# Mutations in a minibinder against phosphoglycolate phosphatase

The target is phosphoglycolate phosphatase from Thermofilaceae, or possibly one domain of it. Its site comprises a β-strand, nearby loops and a helix residue, and the binder is a 65-residue miniprotein. All structures and binding outcomes described here are computed predictions rather than experimental measurements.

Target sequence: MLLIVVDYDGTLAEENHPVRYEVAQSVMTLKQKHGFKLILATARPLSDIERFVEASLFDALVLELGSVLFFPPSDLILFRPKWWNTFIEEVSRVVPRVNLGEVLYYFDQDNISLAQHVLLNKQSEYSVEMKKVGSRTHVFAPRGLDKGVGVSRLLQVTGWDAKNMVAIGDSASDIPMFRIARFKVAVANADQKLKEMADYVTNRPYGEGVVEGLQKILGEPK

Starting binder sequence: MKTFTLESKPFIDENGDKWIEYDLSVVDDDDPDIIEIMRGYLLEDATEEAVKELEKKLLEFIKRN

Co-folded model of the target and the binder:
Amino acid sequence: MLLIVVDYDGTLAEENHPVRYEVAQSVMTLKQKHGFKLILATARPLSDIERFVEASLFDALVLELGSVLFFPPSDLILFRPKWWNTFIEEVSRVVPRVNLGEVLYYFDQDNISLAQHVLLNKQSEYSVEMKKVGSRTHVFAPRGLDKGVGVSRLLQVTGWDAKNMVAIGDSASDIPMFRIARFKVAVANADQKLKEMADYVTNRPYGEGVVEGLQKILGEPK
Amino acid sequence: MKTFTLESKPFIDENGDKWIEYDLSVVDDDDPDIIEIMRGYLLEDATEEAVKELEKKLLEFIKRN
Repeated sequence: MLLIVVDYDGTLAEENHPVRYEVAQSVMTLKQKHGFKLILATARPLSDIERFVEASLFDALVLELGSVLFFPPSDLILFRPKWWNTFIEEVSRVVPRVNLGEVLYYFDQDNISLAQHVLLNKQSEYSVEMKKVGSRTHVFAPRGLDKGVGVSRLLQVTGWDAKNMVAIGDSASDIPMFRIARFKVAVANADQKLKEMADYVTNRPYGEGVVEGLQKILGEPK
Repeated sequence: MKTFTLESKPFIDENGDKWIEYDLSVVDDDDPDIIEIMRGYLLEDATEEAVKELEKKLLEFIKRN
């Protein structure tokens, strides 16, 4: 069984844009024809992803950097520190948020200095870190999360065989899942560092690049 | 030692349908910092088949942990 893990922002679509209809249709057609499992890996919560793409396109979603696993249409598994709700209550009084996931706390870059100050006062009580996850967006997250940890959690929960897993990405945030993957695809718009790790670099950017990468792996004519 | 806790709460969706949300949690006494939670849903008037499907998922979660 072939597993294909794909990033969303900058990979399946441009950041903050819905997936293009033709891309989604091509991916679905290839998935049905070849029977691979498609996995999304993202820092975003489910509610954000559902604004951009039908979750049912995927066999599993690794959300919030692995704090949440979602198996369409309804099955959800959360990994939450015992102290997380207390932490969220405390930081909500000080750091304005742009969103709250099941686990991650999302805030704008204008609040980085305030967030850093809050963390310095709380780092002895909570194993929490601040991470950049978008062009302006940062999170408070349990320490040690990345897309690689998230994918590893998914593999443990499902027992899916990752021997021939493929990862498709565009940026440094995808490096952790590249390290797990057997075959690494970087889209045309990807960071140079990620391209240097890739086994295949597509000619097309974003979602068209994802389709191209899938066709390459599956031995399909262009 | 692992401790399993099952919690539930009712809610009403946008269409007026009445649901029960279930959270099955596990905490390992040897590693108590992370709670793993499986969340499931049933309509309040769920079919026998839907109830059996949720029961199967709950049992699989317990077996895996």

In the starting model, the binder's third strand pairs with the target strand running from Ser74 to Phe79. Binder residues Asp33, Ile35, Ile37 and Arg39 form backbone hydrogen bonds along this strand and the following loop, with target Lys82, Arg80, Leu78 and Leu76, respectively. From the binder's helix, Lys57 forms a salt bridge with target Asp75, and Arg64 rests against target Val157.

## Trial 1: M38F

The binder bearing M38F is predicted to outperform the starting design. Met38, in the binder's third strand, only grazes target Leu76 and Ile77, whereas Phe38 lies against target Asp75. The rigid ring probably offers a better packing surface than the flexible methionine. M38F is carried forward.

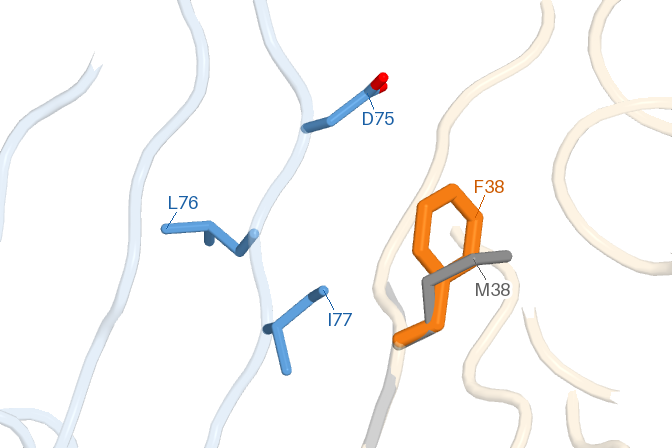
M38F is shown with the old side chain in gray, the new one in orange, and target Asp75, Leu76 and Ile77 in blue. Here and below, any dashes link polar atoms that lie close in one sampled model; some don't hold up in repeat predictions, and the text doesn't count them.

## Trial 2: L42V

Against the target, the L42V variant is predicted to perform about on par with the best design so far. Neither leucine nor valine makes a lasting target contact this far along the binder's third strand, which is consistent with the neutral result. Leu42 stays.

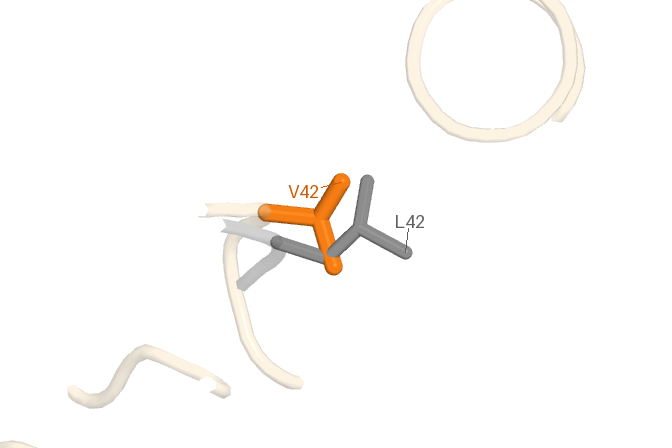
L42V is shown, with no target residue near enough to draw.

## Trial 3: R39Y

R39Y, within the binder's pairing strand, strongly disfavors predicted binding. Arg39 lies against target Leu76 and forms a salt bridge with target Glu102, although it also sits near the like charge of target Arg80. The tyrosine variant cannot be placed reliably on the target. Losing the salt bridge plausibly outweighs any relief from repulsion, and Arg39 is retained.

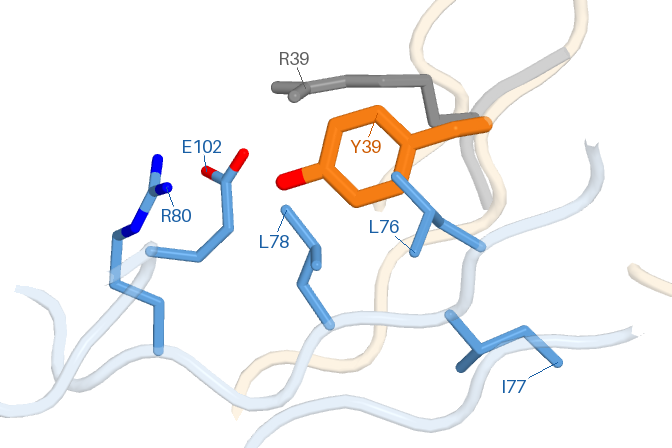
R39Y is shown with target Leu76, Ile77, Leu78, Arg80 and Glu102.

## Trial 4: E7K/D30E/G40E

The combination E7K/D30E/G40E improves predicted affinity and is carried forward. Binder positions 7, in the first strand, and 30, in a loop, have no persistent target contact before or after. In the third strand, Glu40 gains a hydrogen bond to target Ser74 that glycine lacks.

The pose also shifts, moving the strand pairing by two residues. Binder Asp33 now pairs with target Arg80 instead of Lys82, while binder Ile35, Ile37 and Arg39 pair with target Leu78, Leu76 and Ser74. Binder Pro32 settles against target Lys82, and Asp33 replaces Ile34 against target Pro81. The new Ser74 bond may contribute, but no single mutation can be credited.

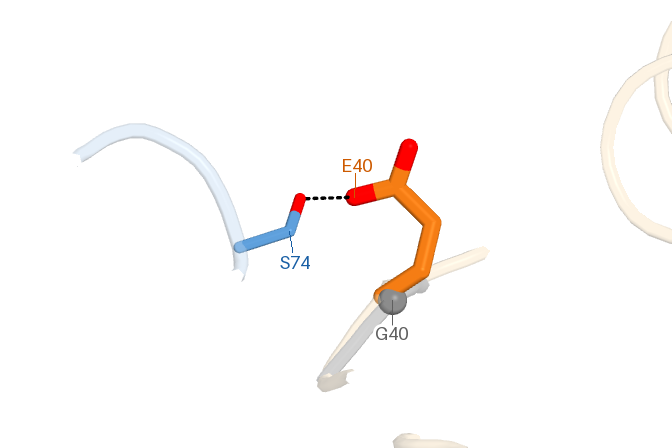
G40E is shown beside target Ser74.

## Trial 5: R39Q

Of the best design so far and its R39Q variant, the former is by far the better predicted binder. Binder Arg39 now bonds through its backbone to target Ser74, while still contacting Leu76 and Glu102. Glutamine yields no dependable pose and is discarded. It can donate hydrogen bonds but is uncharged, which suggests that polarity cannot replace the salt bridge.

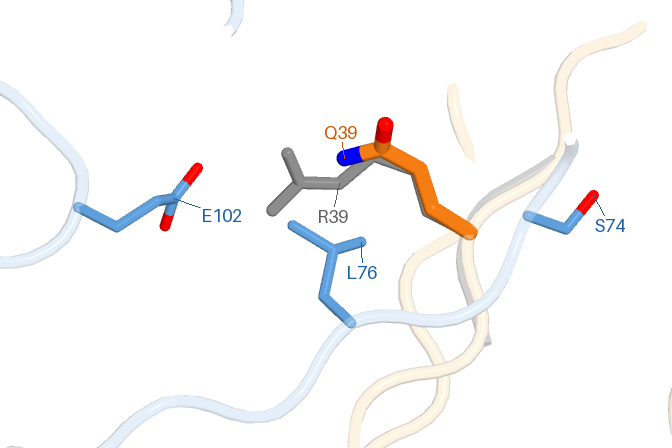
R39Q is shown with target Ser74, Leu76 and Glu102.

## Trial 6: I34V

Introducing I34V brings a steep decline in predicted binding. At this position early in the binder's third strand, both residues contact target Phe79, but in the variant the neighboring Ile35 loses its packing against target Leu78. Removing a single methylene group may therefore unsettle the adjacent strand packing. Ile34 is kept.

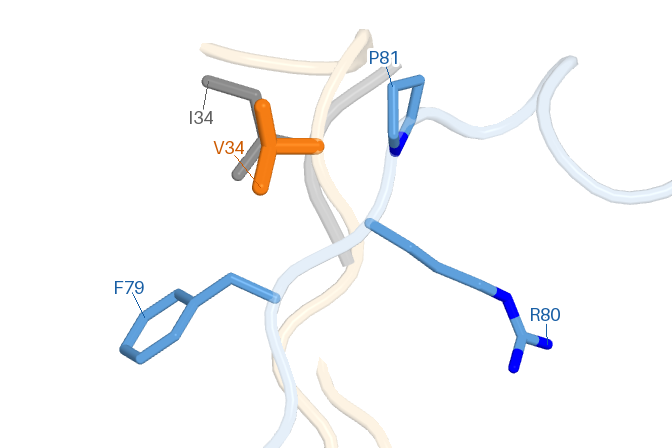
I34V is shown with target Phe79, Arg80 and Pro81.

## Trial 7: I37W

The binder bearing I37W falls far short of the best design so far in predicted binding. Binder Ile37 pairs with the backbone of target Leu76 and nestles against Leu76 and Leu78. With tryptophan, no reliable complex emerges, perhaps because the indole is too bulky to sit on these leucines while the strands stay paired. Ile37 remains.

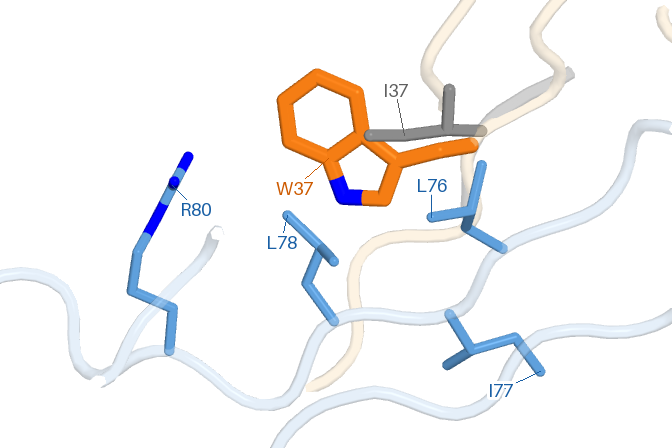
I37W is shown with target Leu76, Ile77, Leu78 and Arg80.

## Trial 8: I35L

Against the target, the I35L variant is predicted to perform far worse than the best design so far. Binder Ile35 pairs with target Leu78 and lies against Leu78 and Arg80. Leucine instead pairs with target Arg80 and contacts Lys82, which binder Pro32 no longer packs against. Since the residues are isomers, shape is the likely cause, isoleucine's β-branching being well suited to strands. The mutation is dropped.

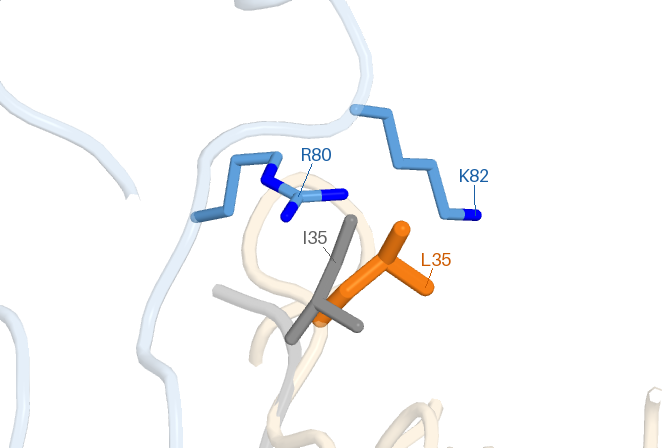
I35L is shown with target Arg80 and Lys82.

## Trial 9: I34M

I34M strongly disfavors modelled binding and is not kept. Binder Ile34 contacts target Phe79, while methionine also reaches Arg80 and Pro81. The pose shifts, however, and binder Asp33 leaves target Pro81 and trades its backbone bond with Arg80 for one with Lys82. The broader contact apparently fails to compensate for the rearranged loop.

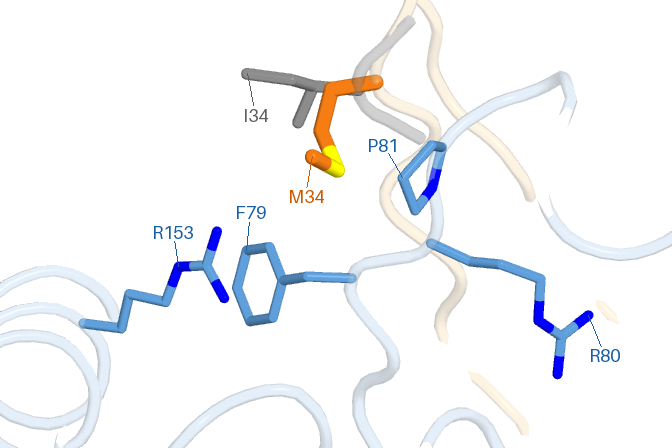
I34M is shown with target Phe79, Arg80, Pro81 and Arg153.

## Trial 10: D33Q/I34K/R39M

The combination D33Q/I34K/R39M greatly weakens predicted affinity and is discarded. It replaces the binder residues that meet target Arg80 and Pro81 (Asp33), Phe79 (Ile34) and Glu102 (Arg39), leaving no trustworthy pose. Lysine puts a charge at a hydrophobic contact and methionine cannot form a salt bridge, but the individual effects cannot be separated.

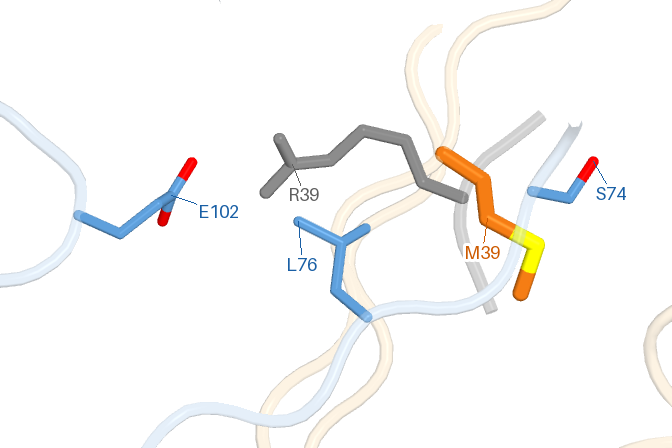
R39M is shown with target Ser74, Leu76 and Glu102.

## Trial 11: E36V

Between the best design so far and the E36V variant, the better predicted binder is the existing design, which stays. Glu36, in the binder's third strand, only brushes target Leu76 and Ile77. Valine contacts target Phe79, but binder Asp33 and Ile35 return to their original backbone partners, target Lys82 and Arg80. This shift may cost more than the hydrophobic contact provides.

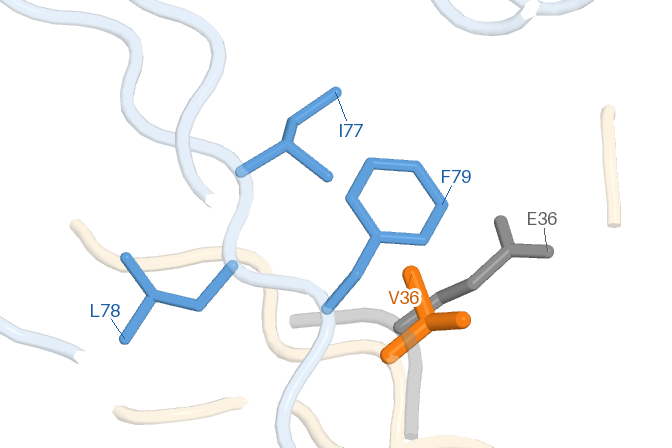
E36V is shown with target Ile77, Leu78 and Phe79.

## Trial 12: I37T

Introducing I37T produces a large drop in predicted binding. Threonine loses isoleucine's packing against target Leu76 and Leu78, and its backbone pairs with Leu78 instead of Leu76. In the shifted pose, binder Asp33 and Ile35 lose their backbone bonds to target Arg80 and Leu78, and binder Glu40 approaches the like charge of target Asp75. A hydroxyl seems ill suited to this leucine surface, and Ile37 stays.

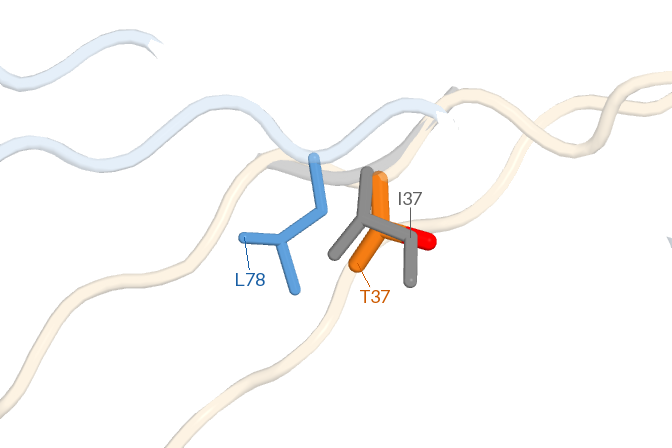
I37T is shown beside target Leu78.

## Trial 13: E36R

The binder bearing E36R is predicted to outperform the best design so far. Where glutamate makes only glancing contact, Arg36 lies against target Ile77. Its long aliphatic stem probably adds packing without the shift seen with valine, and no salt bridge appears that would credit the charge directly. E36R is carried forward.

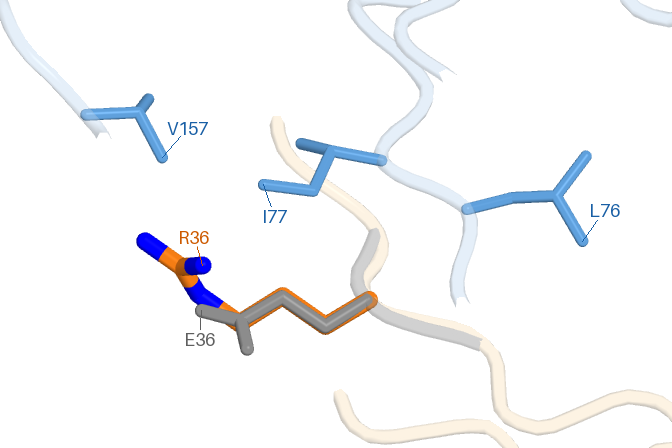
E36R is shown with target Leu76, Ile77 and Val157.

## Trial 14: I37V

Against the target, the I37V variant is computed to perform about as well as the best design so far, which remains unchanged. Valine preserves the backbone bond to target Leu76 and the packing against Leu76 and Leu78. Taken with tryptophan and threonine, this suggests that binder position 37 needs a compact, nonpolar side chain.

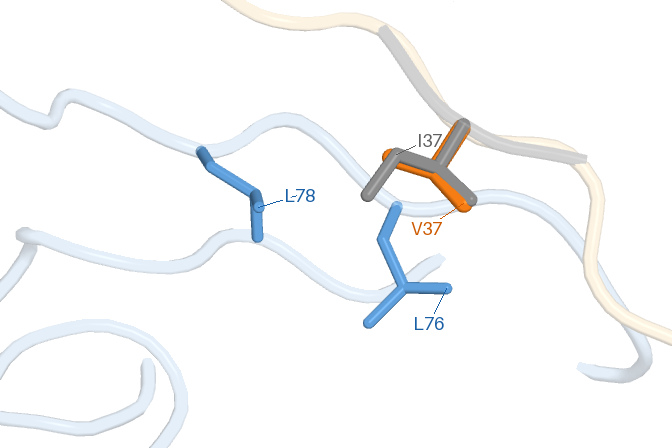
I37V is shown with target Leu76 and Leu78.

## Trial 15: R39I

R39I strongly disfavors predicted binding and is rejected. Isoleucine suits a strand and could in principle pack against target Leu76 as arginine does, yet the variant has no well-defined pose. As with tyrosine and glutamine, the missing salt bridge to target Glu102 is the likeliest explanation.

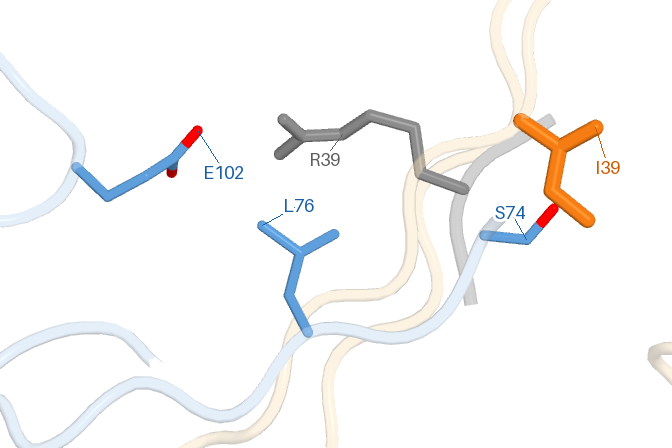
R39I is shown with target Ser74, Leu76 and Glu102.

## Trial 16: D33H/I35R/E40Q

The combination D33H/I35R/E40Q weakens predicted affinity and is not adopted. Binder His33 keeps the backbone bond to target Arg80 but loses aspartate's packing against Arg80 and Pro81 and its hydrogen bond to the Lys82 backbone. Binder Arg35 still pairs with target Leu78 but brings a positive charge near Arg80, while binder Gln40 preserves the bond to target Ser74. The contacts point toward positions 33 and 35, though neither is isolated.

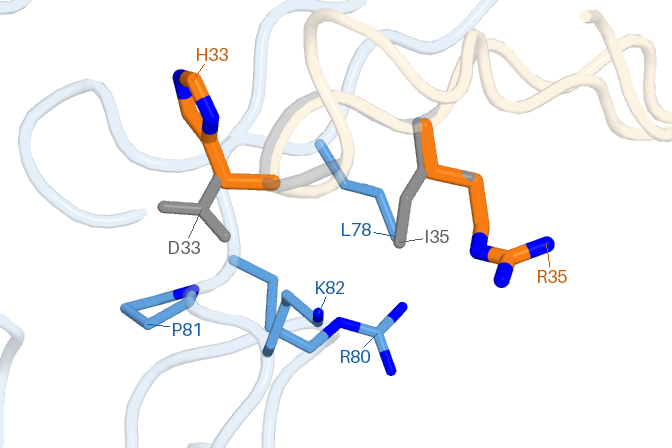
D33H and I35R are shown with target Leu78, Arg80, Pro81 and Lys82.

## Trial 17: D33F/I35M/F38N

Of the best design so far and the D33F/I35M/F38N variant, the former is much the better predicted binder and is retained. Beforehand, binder Asp33 holds the target loop from Arg80 to Lys82, Ile35 meets target Leu78 and Arg80, and Phe38 rests on target Ser74. The variant cannot be positioned with confidence. Loss of the carboxylate, the β-branch or the aromatic ring at these respective positions could each contribute.

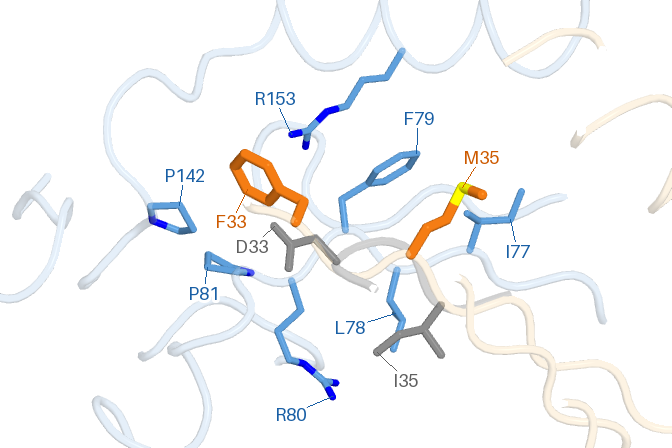
D33F and I35M are shown with target residues including Leu78, Phe79, Arg80 and Pro81.

## The final design: E7K/D30E/E36R/M38F/G40E

The best design overall comes from trial 13. It is predicted to bind far better than the starting design, and its interface is modelled with confidence. Beyond the paired strands, binder Arg64 now forms a salt bridge with target Asp75.

Final binder sequence: MKTFTLKSKPFIDENGDKWIEYDLSVVDDEDPDIIRIFREYLLEDATEEAVKELEKKLLEFIKRN

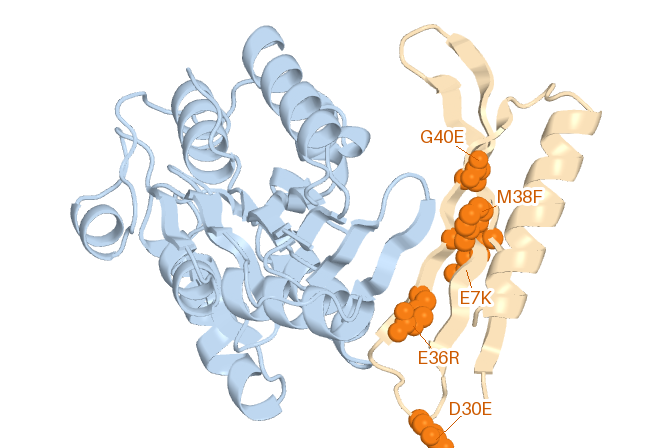
The final complex is shown with the target in pale blue, the binder in pale orange, and side chains that differ from the start as orange spheres.

## What the target wants from a binder

The predictions favor a binder whose residues 33, 35, 37 and 39 pair with the backbone of target Arg80, Leu78, Leu76 and Ser74. They prefer isoleucine at 34 against target Phe79, isoleucine at 35 against Leu78 and Arg80, isoleucine or valine at 37 against the target's leucines, and arginine at 39 to reach Glu102. Binder Arg36 and Phe38 each improve predicted binding, apparently through packing. Binder Asp33 and Glu40 supply hydrogen bonds at either end, although both are tested only in combinations.

The changes to avoid, by these predictions, are uncharged replacements at 39, bulky or polar residues at 37, valine at 36, and even conservative substitutions at 34 and 35. An added side-chain contact appears to be of little value if it pulls the strands out of their favored register.